# Fitting an antibody to a head-tail adaptor protein

A lysine on a helix near the N terminus of our target, a head-tail adaptor protein, meets two aspartates and two aromatic rings from the starting antibody Fv. The site around it mixes positive charges with nonpolar side chains.

Target: MARLKEKHLPHRVDIVRLLGEGGEGELWSDPDTERPAYVEQKSRLVVDRRSTSSTSGQEITSTMFVVLLPTDDVQPRSRVTVFKGTPRERTAEVIDSAWFDYNARTPNHVELYLA

Starting antibody: VH: QVQLQESGPGLVAPSQSLSITCTVSGFSLGDSNVNWVRQPPGKGLEWLGMIRHDGGTTYNSALKSRLSISKDNSKSQVFLKMNSLHTDDTARYYCARETPPGLRYWGQGTTVTVSS VL: DIVLTQSPASLSASVGETVTITCRASGNIDDDLAWYQQKQGKSPQLLVYYAYFLADGVPSRFSGSGSGTQYSLKINSLQPDDFGSYYCQHWDYTTTFGGGTKLEIK

Here is the predicted structure of the unmutated complex.
Amino acid sequence: MARLKEKHLPHRVDIVRLLGEGGEGELWSDPDTERPAYVEQKSRLVVDRRSTSSTSGQEITSTMFVVLLPTDDVQPRSRVTVFKGTPRERTAEVIDSAWFDYNARTPNHVELYLA
Amino acid sequence: QVQLQESGPGLVAPSQSLSITCTVSGFSLGDSNVNWVRQPPGKGLEWLGMIRHDGGTTYNSALKSRLSISKDNSKSQVFLKMNSLHTDDTARYYCARETPPGLRYWGQGTTVTVSS
Amino acid sequence: DIVLTQSPASLSASVGETVTITCRASGNIDDDLAWYQQKQGKSPQLLVYYAYFLADGVPSRFSGSGSGTQYSLKINSLQPDDFGSYYCQHWDYTTTFGGGTKLEIK
């Protein structure tokens, strides 16, 4: 099955995943460091999928686009640190994530839109 | 929209050095790798080298001793320098933005003629 | 270093025909192969990446196939705009191009 390989992803990101949310609060992962990624500064209107956001369900502007290996599982509200160790280092919340199956135009991958 | 534009000297004498500037817009050089490719008249494409988003470089092994690629992220410029020119270095020189996998965005190219 | 050998070096065909261009690698490249089209006087344009996937805006009459060391680009129902040169490319932190195939109108 055709899927993105680590060598196709030139950047590295750190991810703190939201693992659960409910009446007893939020459960967060330890940092998952140096995940292969493609990171692009890109403005796009996306539907805000964060369940606790004041703009949930509305279109908002995302300023950062991230592509991950198909094996990464990242939910909205998770936190991603891009360009770590550089002057451009930034941590942002995931607004929306989508998992893409193989098709004629793309291998399997994950897309994130960050705040 | 993504754009790349090469600017070079046009005519250069043998044994001199070539400097070409690639000016980009619509993306950040801190996010993307940029490649240099040349094409001699009537011939195929030859990869010269690449500068990564983080500033690291790789080069065509046959040309490495004569090539230098650098960039200035704040000016949105990538630079190609080639020393010790021969007439065989006459070509159209391109810069191209890598959107993995593949070279998705190309400049128009600039022609460099190496002649006395 | 991987060497890519394209065949044929040139090809004449008529509008409406189907053509196939091949690219042979000197070693296994694990589908890390792209195809580019270059119309006369223009910059190259990406057609196919990762051996099989069409770049945005590329018509479905183009297709890539192959595996290991043997890859092909197929163009169904040629259009006038398809004439030009075609290049395969392998990437593995460095890049190599095939020698090209010139597709001419018959």

Every structure and outcome here is a model's prediction, with no experiment behind it. Antibody residues carry HC or LC, for heavy or light chain, and unprefixed residues belong to the target. Numbering runs sequentially along each chain. Each trial changes the parent sequence, meaning the best design so far.

1. HC Arg97, in CDR-H3, forms a salt bridge with the target's Glu40 and a hydrogen bond with Tyr38. Does changing HC arginine 97 to tyrosine make binding tighter or weaker? Weaker, by prediction, so the parent sequence stays. The variant has no reliable bound structure, but a neutral ring presumably cannot replace the charge that pairs with Glu40.

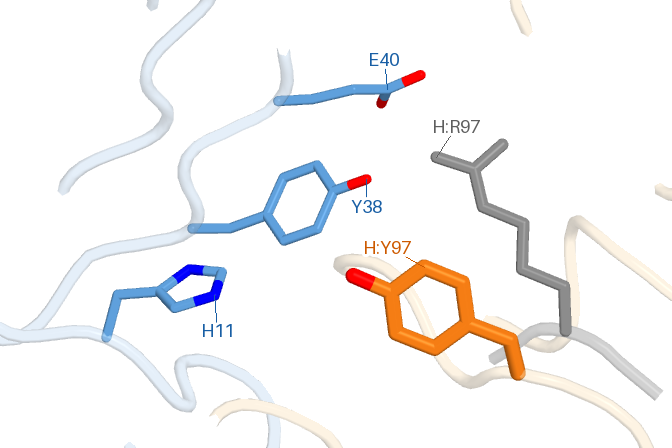
HC arginine 97 to tyrosine beside His11, Tyr38 and Glu40, with the old side chain gray, the new one orange and target residues blue. Throughout, dashed lines are the polar contacts of just the one model drawn; the discussion ignores those that don't recur across predictions.

2. Suppose we change LC aspartate 56 to glutamate, at a CDR-L2 position that only grazes Arg105. What happens to binding? It is predicted to stay put, and the change is dropped. The longer acid finds no lasting partner, although LC Phe53 picks up Ala104.

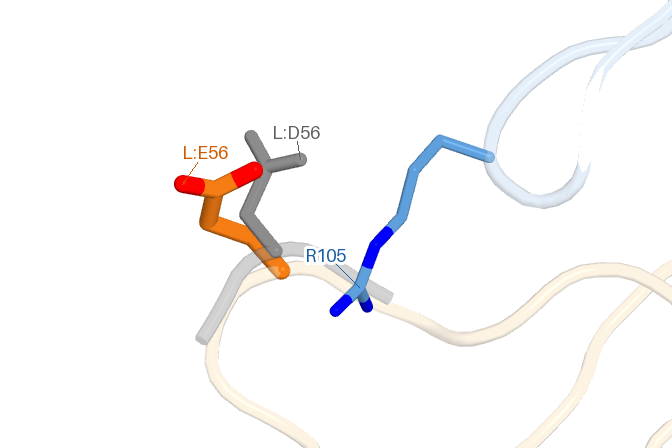
LC aspartate 56 to glutamate, near Arg105.

3. LC Tyr93, in CDR-L3, lies against Lys7. Would changing LC tyrosine 93 to serine hurt? Yes, it is predicted to hurt, and the tyrosine stays. No convincing complex emerges. Serine is probably too short to cover the lysine's hydrocarbon stem as a ring can.

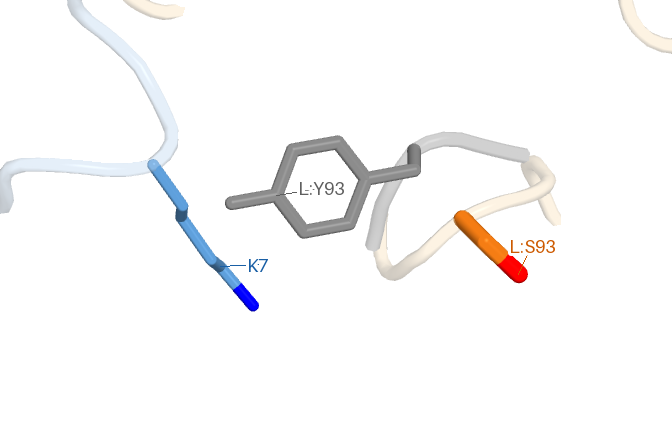
LC tyrosine 93 to serine, beside Lys7.

4. HC Pro100, in CDR-H3, rests on His8, Pro10 and Tyr38. Is changing HC proline 100 to tryptophan an improvement? Yes, a predicted improvement, and this becomes the parent sequence. The indole keeps Tyr38 and reaches Leu4, Val67 and His109, while LC Asp31 gains a hydrogen bond to the Ala2 backbone. Covering this largely nonpolar patch seems to outweigh the loss of hydrogen bonds from HC Arg97 to Tyr38 and LC Asp32 to His8.

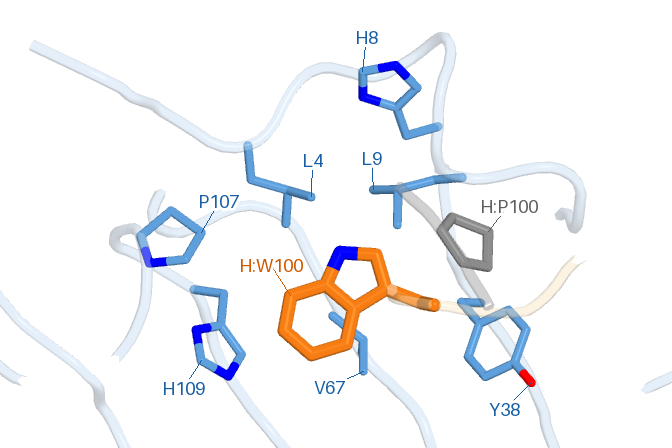
HC proline 100 to tryptophan, among Leu4, His8, Tyr38, Val67 and His109.

5. HC Ser28, in CDR-H1, sits against Arg88. Does changing HC serine 28 to aspartate make the antibody bind more or less tightly? About equally, the model says, so the serine stays. Aspartate adds a salt bridge to Arg88, but LC Tyr49 loses Pro107. The new ion pair may barely repay the cost of shedding water.

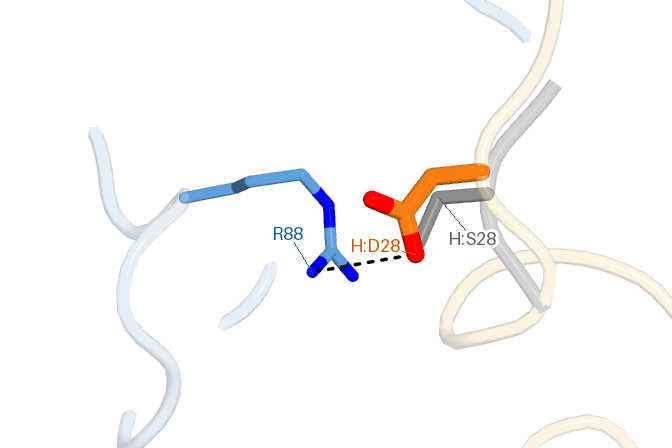
HC serine 28 to aspartate, beside Arg88.

6. LC Asp92, in CDR-L3, forms a salt bridge with Lys7. What happens if we change LC aspartate 92 to serine? Predicted binding holds steady, and the parent sequence is retained. Serine hydrogen-bonds to Lys7, suggesting that a small polar group suffices here. Elsewhere, LC Tyr50 gains a bond to the Lys5 backbone while some contacts with Ala2 go.

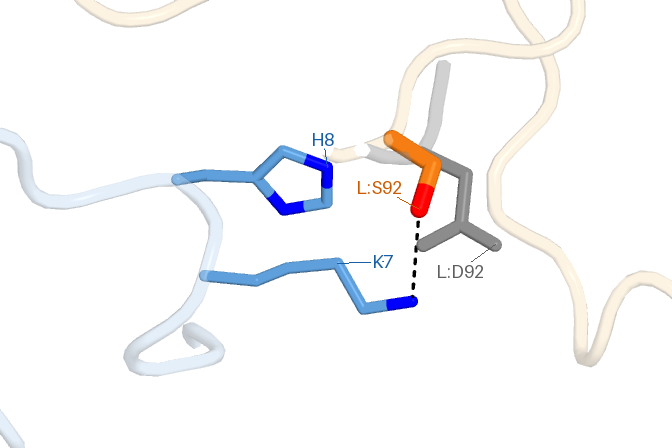
LC aspartate 92 to serine, with Lys7 and His8.

7. HC Asn33, in CDR-H1, brushes Pro10, while LC Asp32, in CDR-L1, pairs with Lys5 and Lys7. Would changing HC asparagine 33 to arginine together with LC aspartate 32 to serine hurt? Yes, it is predicted to hurt badly, and both are dropped. The model cannot place this variant with confidence. Removing an acid and adding a base plausibly suits this positive site poorly, but neither change can be blamed alone.

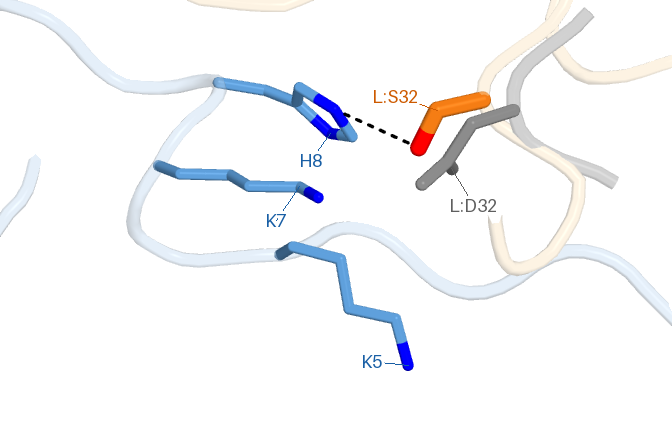
LC aspartate 32 to serine, with Lys5, Lys7 and His8.

8. LC Asp92 still holds its salt bridge to Lys7. Does changing LC aspartate 92 to tyrosine improve on the parent sequence? No, it is a large predicted step backward and is discarded. There is no dependable structure to inspect, but since serine is tolerated, bulk is a likelier cause than lost charge.

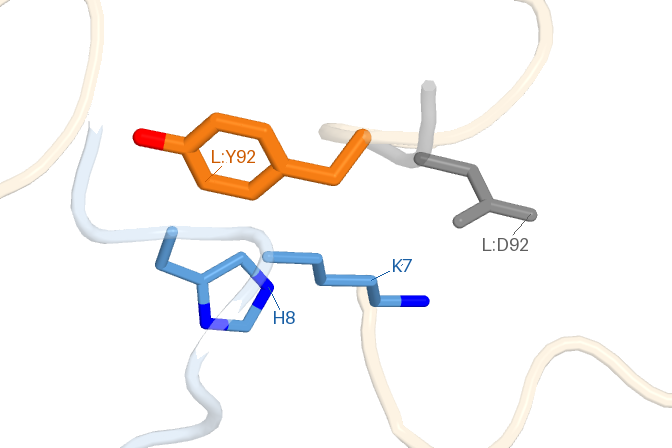
LC aspartate 92 to tyrosine, with Lys7 and His8.

9. At that same partner of Lys7, does changing LC aspartate 92 to phenylalanine give stronger or weaker binding? Far weaker, by prediction, so the aspartate remains. Again no clear binding arrangement appears. Rings fare poorly with or without a hydroxyl, which suggests there is little room here.

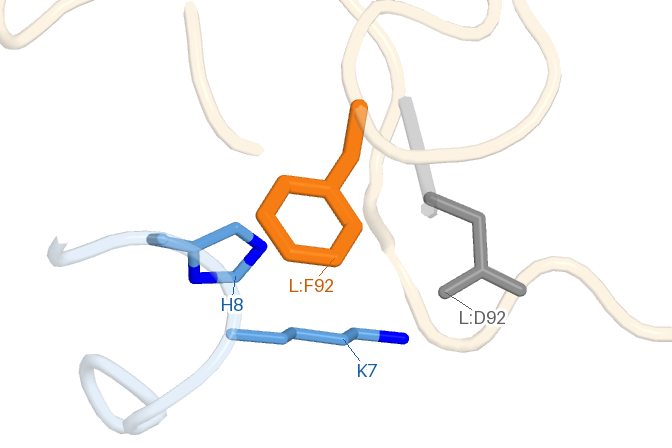
LC aspartate 92 to phenylalanine, with Lys7 and His8.

10. HC Trp100 covers Leu4, Tyr38, Val67 and His109. What does changing HC tryptophan 100 to glutamine do to binding? Predicted binding falls sharply, and the tryptophan is kept. The complex becomes uncertain. A flexible polar amide likely offers neither the broad nonpolar face of tryptophan nor the rigid ring of proline.

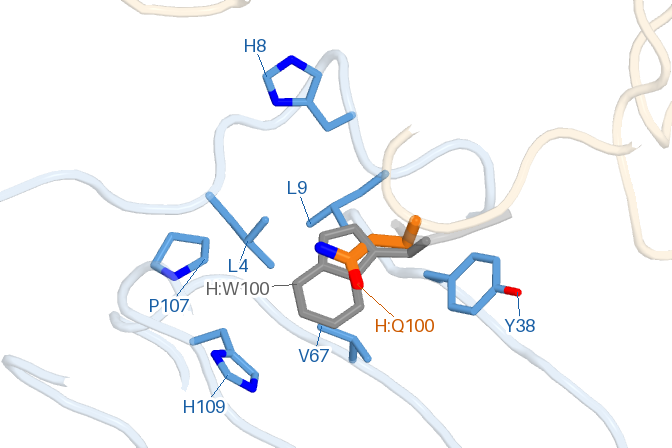
HC tryptophan 100 to glutamine, among Leu4, Tyr38, Val67 and His109.

11. HC Asp31, in CDR-H1, pairs with Arg88, touches Phe83 and bonds to His11 through its backbone. LC Phe53, in CDR-L2, lies on Ala2, Arg105, Thr106 and Pro107. Would changing HC aspartate 31 to valine and LC phenylalanine 53 to tyrosine hurt? No, the model expects no real effect, and neither is kept. Valine retains His11 and Phe83, while tyrosine hydrogen-bonds to the Ala2 backbone. The lost Arg88 salt bridge may be dispensable, or offset by gains elsewhere.

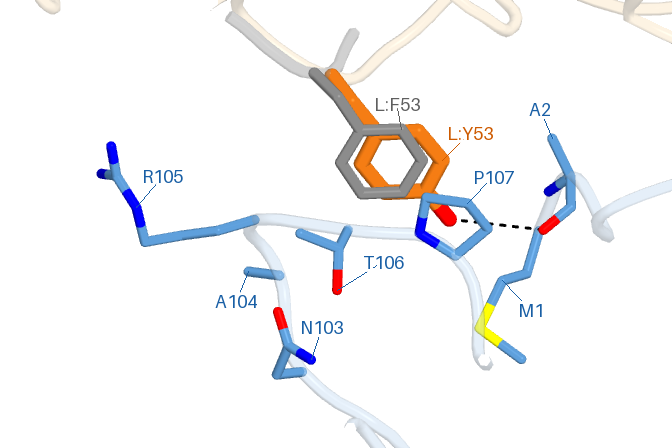
LC phenylalanine 53 to tyrosine, near Ala2, Ala104, Arg105, Thr106 and Pro107.

12. LC Asp32 bridges Lys5 and Lys7. Is changing LC aspartate 32 to tryptophan an advance? No, a predicted step backward, so the parent sequence stands. The ring meets Arg3, Leu4 and His8, but both salt bridges vanish, and LC Asp30 also lets go of Lys5. The new packing apparently cannot replace that charge network.

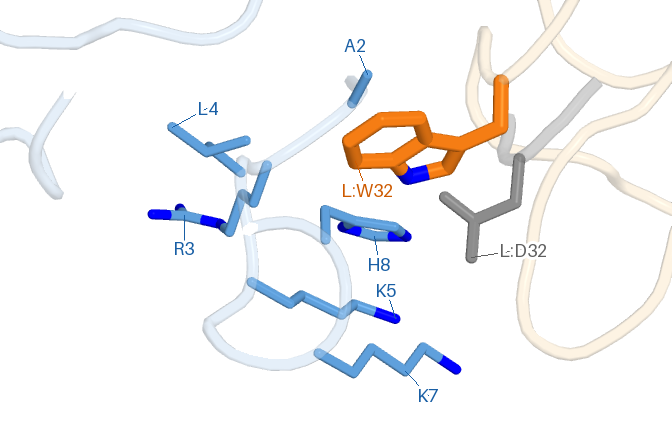
LC aspartate 32 to tryptophan, among Arg3, Leu4, Lys5, Lys7 and His8.

13. In CDR-L2, LC Tyr50 contacts Leu4, His8 and Pro107, and LC Phe53 covers Ala2 and Arg105 through Pro107. Does changing LC tyrosine 50 to threonine with LC phenylalanine 53 to isoleucine tighten or loosen binding? It is predicted to loosen, and the pair is dropped. The antibody shifts, threonine just reaches Asn108, isoleucine has no stable contact, and HC Arg104 ends up near the like-charged Lys42. The two rings together probably help seat the antibody.

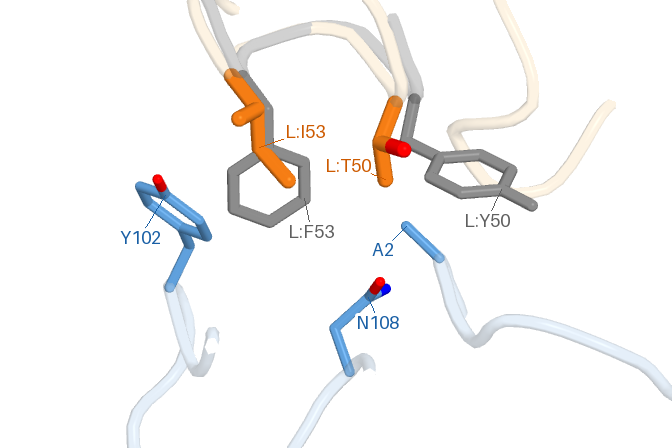
LC tyrosine 50 to threonine and LC phenylalanine 53 to isoleucine near Ala2, Tyr102 and Asn108, with the old binder laid onto the new pose.

14. HC His53, in CDR-H2, touches Pro10 and His11 and hydrogen-bonds to the Pro10 backbone. Suppose we change HC histidine 53 to phenylalanine: what happens? Predicted binding increases, giving a new parent sequence. The ring stays on Pro10 without the hydrogen bond, and LC Asp32 regains its bond to His8. A less polar ring may be easier to bury, though the contacts alone do not explain the gain.

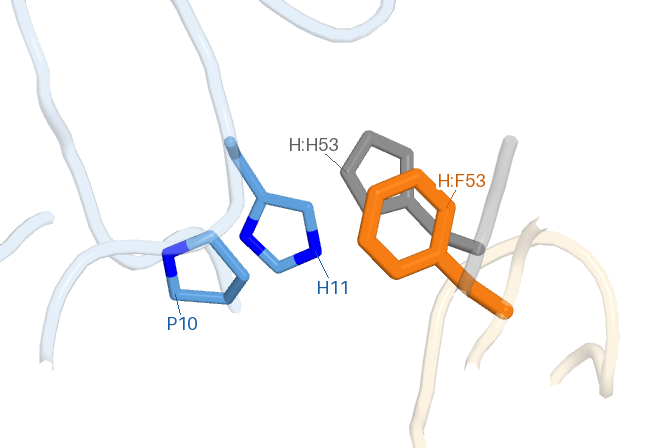
HC histidine 53 to phenylalanine, beside Pro10 and His11.

15. HC Asp31 still contacts His11, Phe83 and Arg88. Would changing HC aspartate 31 to tryptophan hurt? No, it is predicted to help, and it joins the parent sequence. Tryptophan gives up the Arg88 salt bridge, keeps His11 and Phe83, and extends over Val39, Glu40, Gln41 and Met64. Its reach is the likely advantage, since the smaller valine makes none of these added contacts.

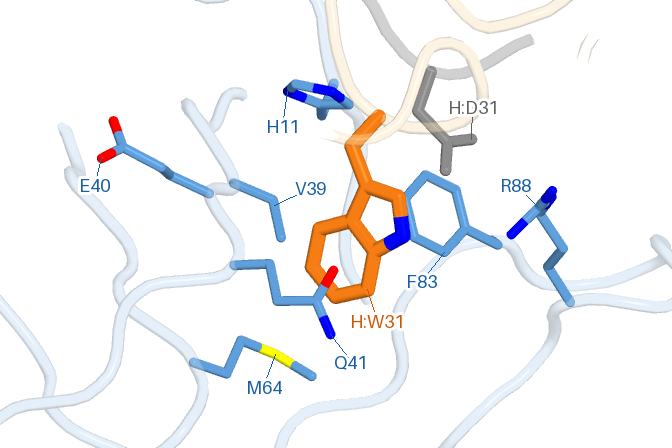
HC aspartate 31 to tryptophan, among His11, Val39, Glu40, Gln41, Met64, Phe83 and Arg88.

16. LC Leu54, in CDR-L2, skims Arg105, and LC Tyr93 leans on Lys7. Is changing LC leucine 54 to asparagine with LC tyrosine 93 to tryptophan an improvement? No, the prediction is a step backward, and neither carries forward. Both new residues keep the same partners, but HC Arg97 loses its Glu40 salt bridge and HC Trp100 loses Pro107. Those indirect losses may matter, though either change could be responsible.

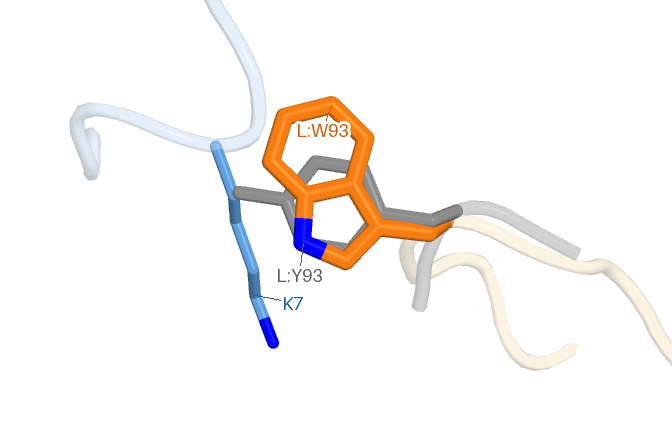
LC tyrosine 93 to tryptophan, beside Lys7.

17. HC Arg52, in CDR-H2, scarcely reaches Pro10, while LC Tyr52, in CDR-L2, rests on Ala2. Does changing HC arginine 52 to lysine with LC tyrosine 52 to valine give tighter or weaker binding? Tighter, by prediction, and both enter the parent sequence. Neither new side chain makes much contact. However, LC Tyr49 bonds to the Arg105 backbone, LC Leu54 makes a backbone hydrogen bond with Ala104, and LC Phe53 reaches Tyr102. The pair may let CDR-L2 settle against this target loop, though their contributions cannot be separated.

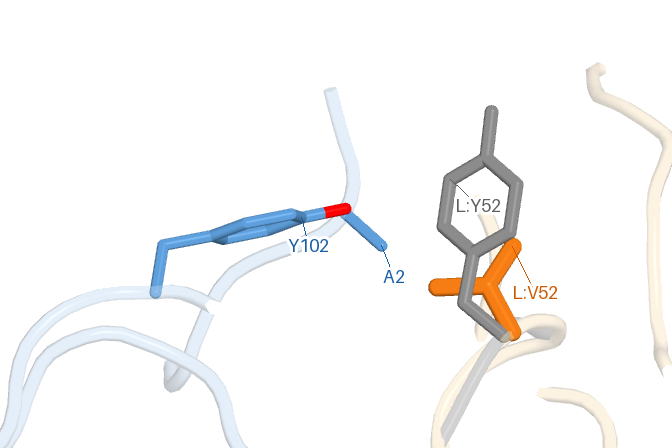
LC tyrosine 52 to valine, near Ala2 and Tyr102.

That variant is the best overall, and it is predicted to bind far better than the start. Its new residues are HC Trp31, HC Lys52, HC Phe53, HC Trp100 and LC Val52.

Final antibody: VH: QVQLQESGPGLVAPSQSLSITCTVSGFSLGWSNVNWVRQPPGKGLEWLGMIKFDGGTTYNSALKSRLSISKDNSKSQVFLKMNSLHTDDTARYYCARETWPGLRYWGQGTTVTVSS VL: DIVLTQSPASLSASVGETVTITCRASGNIDDDLAWYQQKQGKSPQLLVYYAVFLADGVPSRFSGSGSGTQYSLKINSLQPDDFGSYYCQHWDYTTTFGGGTKLEIK

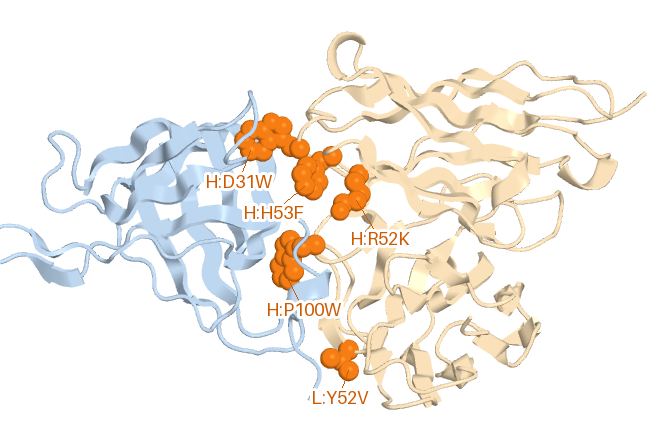
The final complex, with the target pale blue, the antibody pale orange and the side chains that differ from the start as orange spheres.

So what does this target want? On the heavy chain, the predictions favor aromatic side chains over largely nonpolar surfaces: HC Trp100 on Leu4, Tyr38 and Val67, HC Trp31 on Val39, Met64 and Phe83, and HC Phe53 on Pro10. They also favor keeping the positive HC Arg97 opposite Glu40.

On the light chain, they favor the acids LC Asp30 at Lys5 and LC Asp32 at both Lys5 and Lys7. LC Trp91 and LC Tyr93 supply rings against Lys7, and LC position 92 between them does best small and polar. LC Tyr49, LC Tyr50 and LC Phe53 line the loop around Pro107, supported by backbone hydrogen bonds to Ala104 and Arg105.

An extra salt bridge to Arg88 brings little predicted benefit. The changes to avoid are those that crowd LC position 92, break up the acids facing the lysines, or swap well-seated rings for smaller side chains.